# Minibinder design against a bacterial O-methyltransferase domain-containing protein

Target sequence: MRECFLHLTAAVKKGGTATSDEGTVSHDNPVWVAFARSMAPMMYLPAQLLAGLVGGDGGDPQKPLRVLDVAAGHGVFGIAVAQKYPRAHVTALDWGNVLAVAAENAAAAGVADRHALLPGSAFDLDWGGPYDAVLLTNFLHHFDLPTCTLLAKKARAALAPGGRAVTLEFVPNSDRVTPPPTAAFALTMLATTARGDAYTFAEYEPVFRDAGFARSEFHPLPPTTQQAVVSFVT

Starting binder: QRLSPEELVDRFIDALRRGDYEGADELLERLREYMSPVELLRAARQAVLRHPDEEDRILFARHFARFFMDGRF

Backbone model:
């Protein structure tokens, strides 16, 4: 936790803002490649837990799934889905230089044949589809709520009927200061981004509702310090 | 004791801005004496929101995170 927190602060500061046209700095900035490589080991357990939320049908391992991994970074979350569901196909959306890291990790995990790359900006690209699930992992905290709604609308448009968005974030309680690790992360976002924060479930729920999702669920992920928001098309 | 938690955090940021890191650490130690971790995080959040200058926010977040994560809270 301590080292991750300090490295995240330094990486975000060096990478600048994560908004629209400032994304060109993120596009060419090698700090995101280094960040993706350094964070991957810490995300293995959250990724395994999150993968269980993607399938939804009691964990049938033979379930065929088409999954979009938005802002995939190191790729660990999409890769974990492909590992849990042998018939899942994952598309990783990120900058091309960052996706090289995801591709390396997918190959090392033995899932390269079910792992595709979609290079570019999440804001500019057609996300394709339809998908059964869209992953929004450690992504939305970079942006303000109107921007989160824009991205949720893109996720909704990319989902098949019966699909879901699966969001992994630091989601504090309504007091915004508990649990303390989540609140400390929120402070880092407020200090180092123009528009980022750690948003509560009460804030995420209307984001996805206004984007056209029928309902959302809040899922703590013990023993990790993160939480999931699962939003359903129907 | 005469200053509110918010005033002490503001003084901490001012000390960092002036390069008085030793004075900033002393102020943070004083905050720790008066406040639970939850109370301190609440005061810290309000202080960051009151300080629009990005450099000040980054300085604050870095020094605060070090104290908080070192188990001093």
């Amino acid at each position: 936790m301590r080292e991750c927190f300090l490295h995240l602060t330094a990486a975000v500061k060096k990478g600048g803002t994560a908004t629209s046209d400032e994304g060109t700095v993120s596009h060419d900035n090698p700090v995101w490649v280094a960040f993706a490589r350094s964070m991957a080991p810490m995300m293995y357990l959250p990724a395994q837990l999150l993968a269980g939320l993607v399938g939804g049908d009691g964990g049938d391992p033979q379930k065929p799934l088409r999954v979009l991994d938005v802002a995939a970074g190191h790729g660990v979350f999409g890769i974990a889905v492909a590992q849990k569901y042998p018939r899942a196909h994952v598309t990783a959306l990120d900058w091309g230089n960052v996706l090289a890291v995801a591709a390396e990790n997918a190959a090392a995990a033995g899932v390269a044949d079910r792992h595709a790359l979609l290079p570019g900006s999440a804001f500019d690209l057609d996300w394709g589809g339809p998908y059964d699930a869209v992953l929004l992992t450690n992504f939305l905290h970079h942006f303000d709520l109107p921007t989160c709604t824009l991205l949720a609308k893109k996720a909704r448009a990319a989902l098949a009927p019966g699909g879901r968005a699966v969001t992994l974030e630091f989601v504090p309680n309504s007091d915004r200061v508990t649990p303390p690790p989540t609140a400390a992360f929120a402070l880092t976002m407020l200090a180092t981004t123009a528009r980022g924060d750690a948003y509560t479930f009460a804030e995420y729920e209307p984001v996805f509702r206004d984007a056209g999702f029928a309902r959302s669920e809040f899922h703590p992920l013990p023993p990790t310090t993160q939480q999931a928001v699962v939003s359903f098309v129907t | 004791q005469r200053l509110s938690p918010e005033e002490l955090v503001d003084r901490f940021i001012d000390a960092l801005r002036r390069g008085d890191y030793e004075g900033a650490d002393e102020l943070l130690e004083r905050l720790r004496e008066y406040m639970s971790p939850v109370e301190l995080l609440r005061a810290a959040r309000q202080a960051v929101l009151r300080h629009p200058d990005e450099e000040d926010r980054i300085l604050f977040a870095r020094h605060f995170a070090r104290f908080f994560m070192d188990g001093r809270f």

Every structure and binding outcome described here was predicted by computation, and none was measured.

## The binder's third and fourth helices

The first trial made p.Ala44Met in binder helix 3. The starting design had no reliable pose on the target, so Ala44 had no contacts to assign. Predicted binding was essentially unchanged. The variant could not be placed with confidence either, and the starting sequence remained the working design.

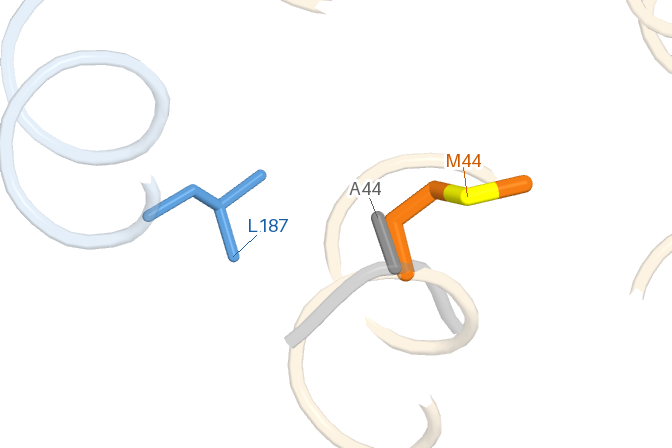
Binder mutation p.Ala44Met near target Leu187, with the old side chain in gray, the new one in orange and target residues in blue. Here and below, any dashes link polar atoms that lie close in one sampled model; the description keeps to bonds found in a majority of the models.

Trial 2 combined p.Ala61Val and p.Ala65His in helix 4, where neither alanine had a defined partner. Predicted binding became far stronger, and this variant became the working design. In the pose that emerged, binder Val61 rested against target Leu187 and Ala191. Binder His65 lay against target Phe5 and Ala184, and hydrogen-bonded to Thr188 and the Ala184 backbone. The two positions are about a helical turn apart, so together they probably gave one face of the helix both nonpolar grip and directional bonds. Their separate contributions were not resolved.

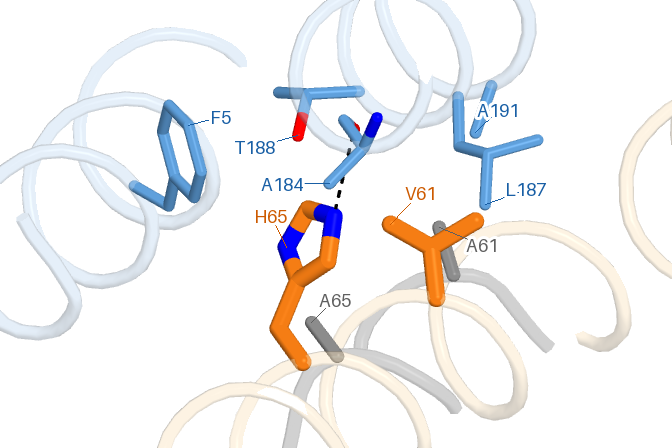
Binder mutations p.Ala61Val and p.Ala65His with target Phe5, Ala184, Leu187, Thr188 and Ala191.

In trial 3, p.Pro37Leu replaced a helix 3 proline that had no consistent contact with the target. The predicted effect was neutral, and the mutation was not kept. Leu37 reached target Pro180, and binder Val61 picked up target Thr188, but these additions apparently counted for little.

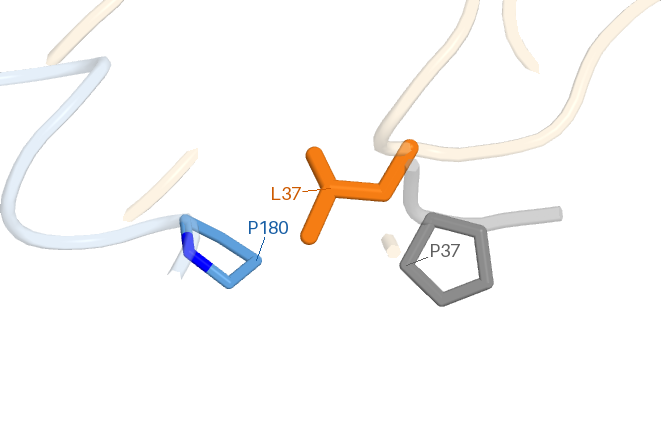
Binder mutation p.Pro37Leu with target Pro180.

Trial 4 made p.Ala44Met again, this time with Ala44 resting against target Leu187. Predicted affinity decreased, so the alanine stayed. Met44 touched the same leucine without finding another partner, while binder Met69 lost target Phe5. The longer side chain may have nudged the helices out of register. A mutation that had made no difference without a defined pose thus carried a cost once there was a fit to disturb.

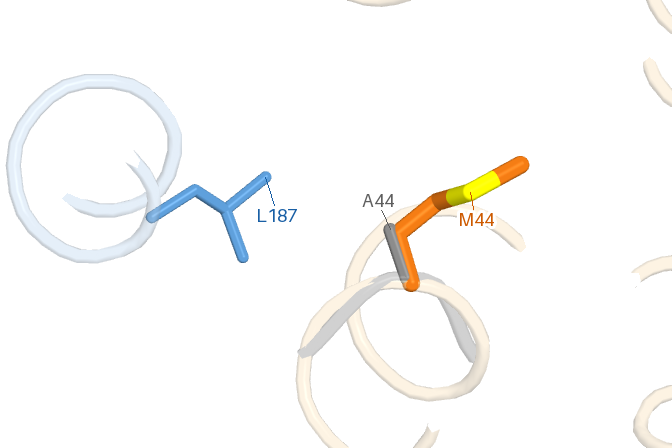
Binder mutation p.Ala44Met with target Leu187.

## Around the target helix from Pro180 to Thr192

Trial 5 paired p.Leu49Ser with p.Val61Leu. Binder Leu49 had leaned on target Leu190, and Val61 on target Leu187 and Ala191. Predicted binding was much weaker, and both mutations were dropped. Ser49 only grazed Leu190, and Leu61 kept Leu187 but traded Ala191 for Thr188. Binder His65 lost its packing and backbone hydrogen bond with target Ala184. Lost nonpolar surface at 49, extra bulk at 61, or both could have been responsible.

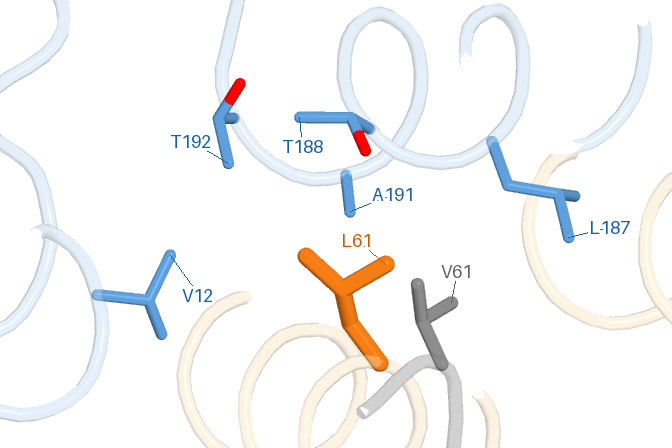
Binder mutation p.Val61Leu with target Val12, Leu187, Thr188, Ala191 and Thr192.

Trial 6 introduced p.Leu49Phe and p.Phe68Ile, replacing the leucine on target Leu190 and a helix 4 phenylalanine that covered target Pro180 and Ala184. The predicted effect was strongly negative, and the pair was discarded. No dependable pose remained from which to read new contacts. Both swaps preserved hydrophobicity, which suggested that shape mattered at one or both sites.

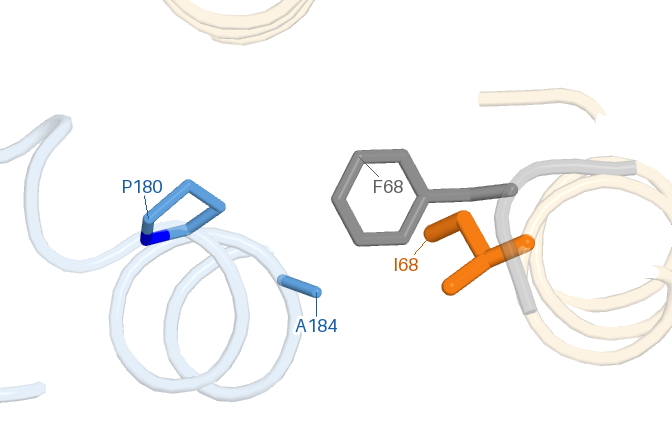
Binder mutation p.Phe68Ile with target Pro180 and Ala184, the variant being laid onto the earlier design's pose.

The mutation in trial 7 was p.Asp70Glu, at a helix 4 residue that just brushed target Arg2. Predicted affinity stayed about level, and the working design kept Asp70. Glu70 had no lasting target contact, although binder Leu41 gained one with target Ala184. The charge was conserved and the original contact was marginal, so there was probably little at stake.

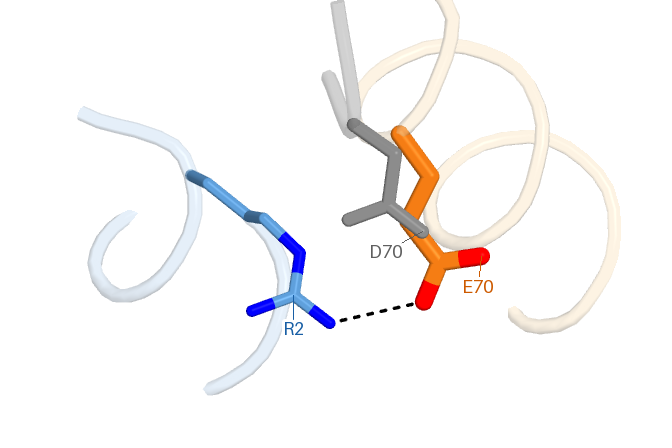
Binder mutation p.Asp70Glu with target Arg2.

Trial 8 brought together p.Arg42Met and p.Val61Trp. Binder Arg42 had lain against target Val177, and Val61 against target Leu187 and Ala191. Predicted affinity decreased sharply, and neither mutation was retained. Met42 still met Val177, whereas Trp61 left Leu187 and sat on Thr188 and Ala191. Binder Val38 and Leu41 lost target Thr178 and Ala183 respectively, and His65 again lost its bond to the target's Ala184 backbone. That bond had now disappeared with both larger residues at 61, hinting that bulk there pried the helices apart, though each had come with a second mutation.

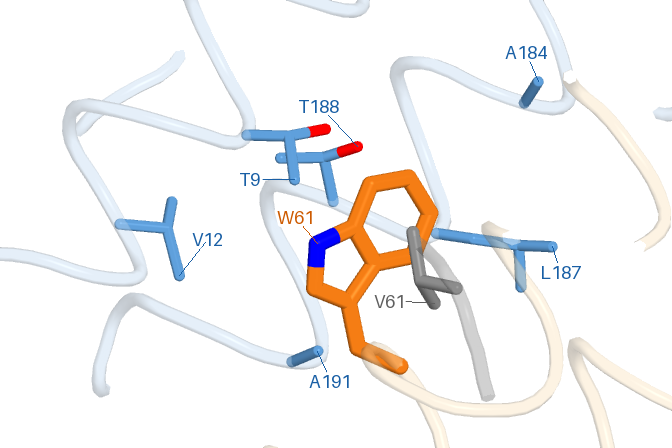
Binder mutation p.Val61Trp with target Thr9, Val12, Ala184, Leu187, Thr188 and Ala191.

## Along binder helix 4

Trial 9 made p.His65Trp and p.Met69Lys. Binder His65 had packed against target Phe5 and Ala184 and hydrogen-bonded to Ala184 and Thr188, while Met69 had touched target Met1, Arg2 and Phe5. The predicted effect was negative, leaving the working design as it was. Trp65 lay against Arg2, Phe5 and Ala184 but made neither hydrogen bond. Lys69 had only a backbone hydrogen bond with Arg2. Histidine can both donate and accept through its compact ring, which tryptophan cannot, but the loss of methionine's packing could equally have contributed.

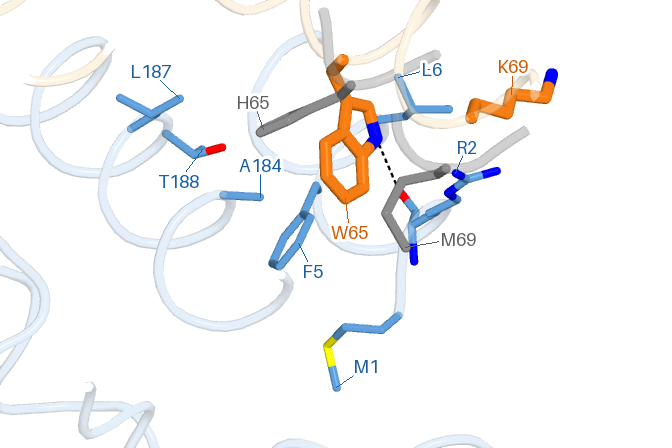
Binder mutations p.His65Trp and p.Met69Lys with target Met1, Arg2, Phe5, Leu6, Ala184, Leu187 and Thr188.

In trial 10, p.Phe64Met altered another binder residue that rested on target Leu187. The variant was predicted to bind more weakly and was set aside. Met64 did not hold a steady contact with the target. A broad, rigid ring probably covered the leucine better than a slender, flexible chain could.

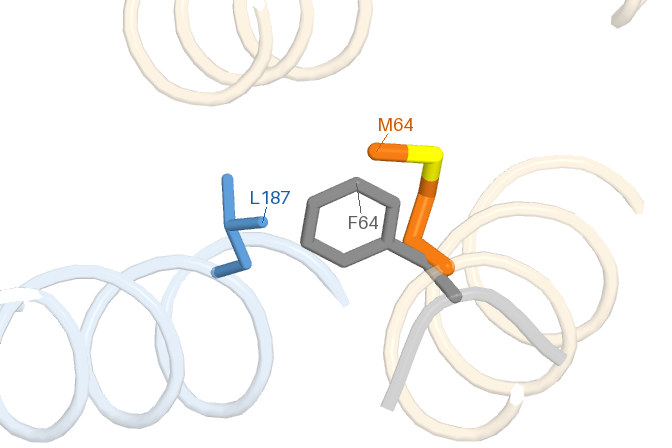
Binder mutation p.Phe64Met with target Leu187.

Trial 11 made p.Glu54Gln near the start of helix 4, where the glutamate had only skimmed target Ala18 and Ala191. Predicted affinity increased, and the mutation entered the working design. Gln54 hydrogen-bonded to the backbones of target Gly16 and Ala191 and nestled against Gly16. Further along, binder Val61 gained target Leu8, and His65 gained target Cys4. Glutamine's neutral amide can donate hydrogen bonds to backbone carbonyls, which a charged glutamate cannot, and this may have helped seat the whole helix.

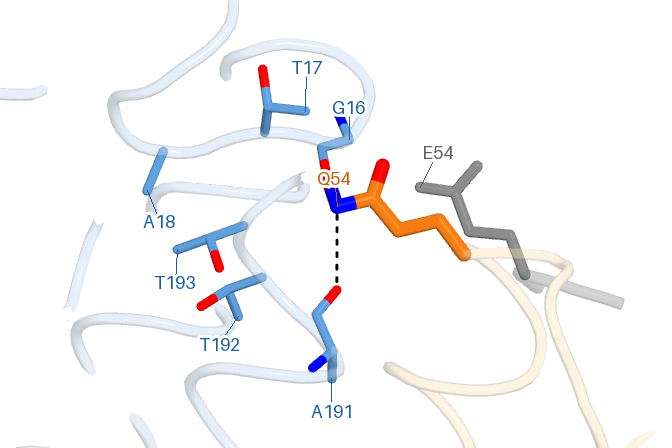
Binder mutation p.Glu54Gln with target Gly16, Thr17, Ala18, Ala191, Thr192 and Thr193.

Trial 12 combined p.Glu33Tyr, at a helix 2 position with no regular target partner, and p.Met69Ala, at a residue then touching target Met1. Weaker binding was predicted, so both were left behind. Tyr33 found no steady partner, and Ala69 made only a backbone hydrogen bond with target Arg2. Binder Val61 lost target Leu8, and His65 lost target Cys4 and Leu187. Removing the methionine seemed the likelier cause, although an indirect effect of Tyr33 could not be excluded.

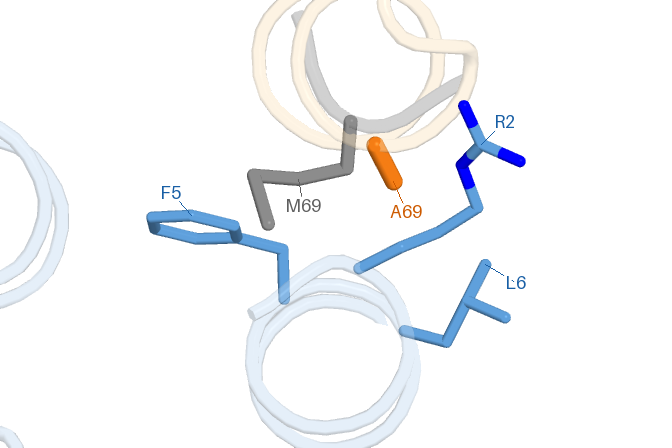
Binder mutation p.Met69Ala with target Arg2, Phe5 and Leu6, the old binder being laid onto the new pose.

## The end of helix 3 and the binder's tail

Trial 13 changed the binder leucine on target Leu190 by itself, with p.Leu49Asp. Predicted binding was far weaker, and Leu49 was retained. Asp49 scarcely reached Leu190, and the contacts of binder Val61 with target Leu8 and of His65 with target Cys4 and Leu187 disappeared. A short, charged side chain was probably a poor match for this nonpolar surface.

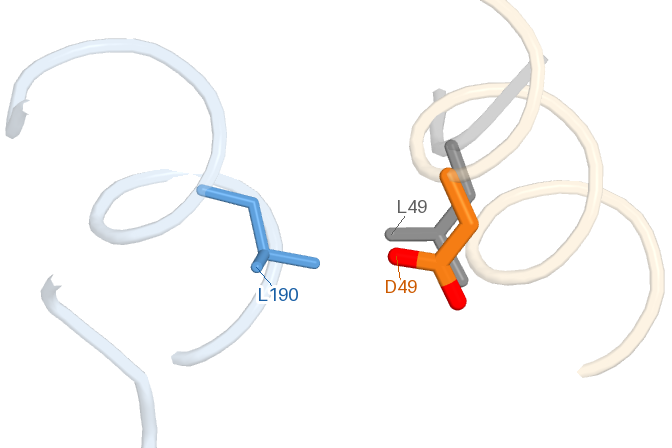
Binder mutation p.Leu49Asp with target Leu190.

In trial 14, p.Phe73Met replaced the binder's C-terminal residue, which had no persistent target contact. The predicted effect was negligible, and the mutation was not adopted. Met73 also stayed clear of the target, consistent with a tail lying outside the interface.

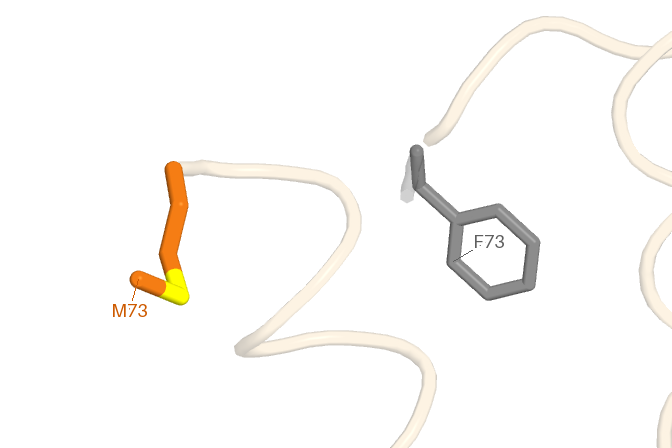
Binder mutation p.Phe73Met, with the old binder laid onto the new pose and no target residue close enough to be drawn.

Trial 15 made p.Leu49Val, again at the contact with target Leu190. Predicted affinity decreased, though less than with aspartate, and the working design kept its leucine. Val49 still touched Leu190, but binder Val61 and His65 lost the same contacts as in trial 13. Binder Met69 gained target Arg2, and binder Arg62 came close to the like-charged target Lys13. Valine preserved the nonpolar character, but its shorter, β-branched shape probably fitted less well.

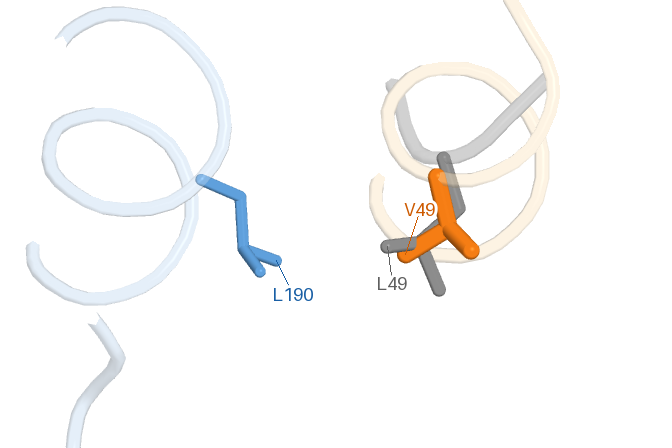
Binder mutation p.Leu49Val with target Leu190.

## The interface as a whole

The best design came from trial 11 and carried p.Glu54Gln, p.Ala61Val and p.Ala65His. It had a confidently modelled interface and far stronger predicted binding than the start.

Final binder: QRLSPEELVDRFIDALRRGDYEGADELLERLREYMSPVELLRAARQAVLRHPDQEDRILFVRHFHRFFMDGRF

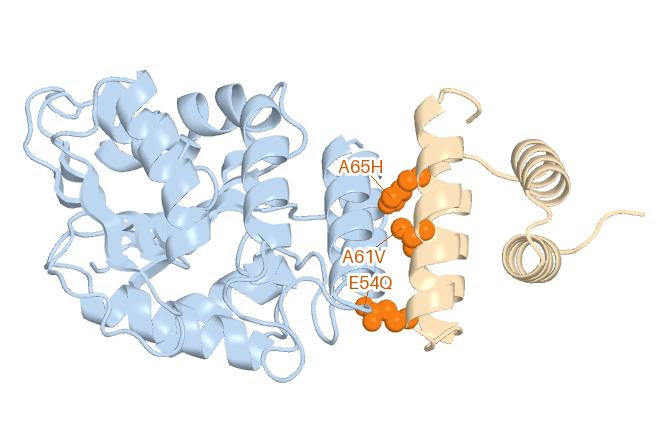
The whole final complex, with the target in pale blue, the binder in pale orange and the side chains that differ from the start as orange spheres.

The predictions favored nonpolar cover for target Ala184, Leu187, Leu190 and Ala191, supplied by binder helices 3 and 4. On helix 3, that meant a small alanine at 44 and a leucine at 49. Binder Val38, Leu41, Arg42 and Val48 added packing, and Arg45 formed a salt bridge with target Asp197, despite lying near target Arg176.

On helix 4, the preferred set was a compact valine at 61, an aromatic ring at 64 and hydrogen-bonding side chains at 54 and 65. Binder Gln54 engaged the target backbone at Gly16 and Ala191, while His65 engaged target Ala184 and Thr188. Keeping Phe68 and Met69 also appeared prudent, though neither was changed alone.

The predictions argued against methionine at 44 or 64, a negative charge at 54 or 49, and a shortened side chain at 49. With less certainty, they disfavored extra bulk at 61 and 65. The substitutions tried at the peripheral binder positions 37, 70 and 73 offered no predicted benefit.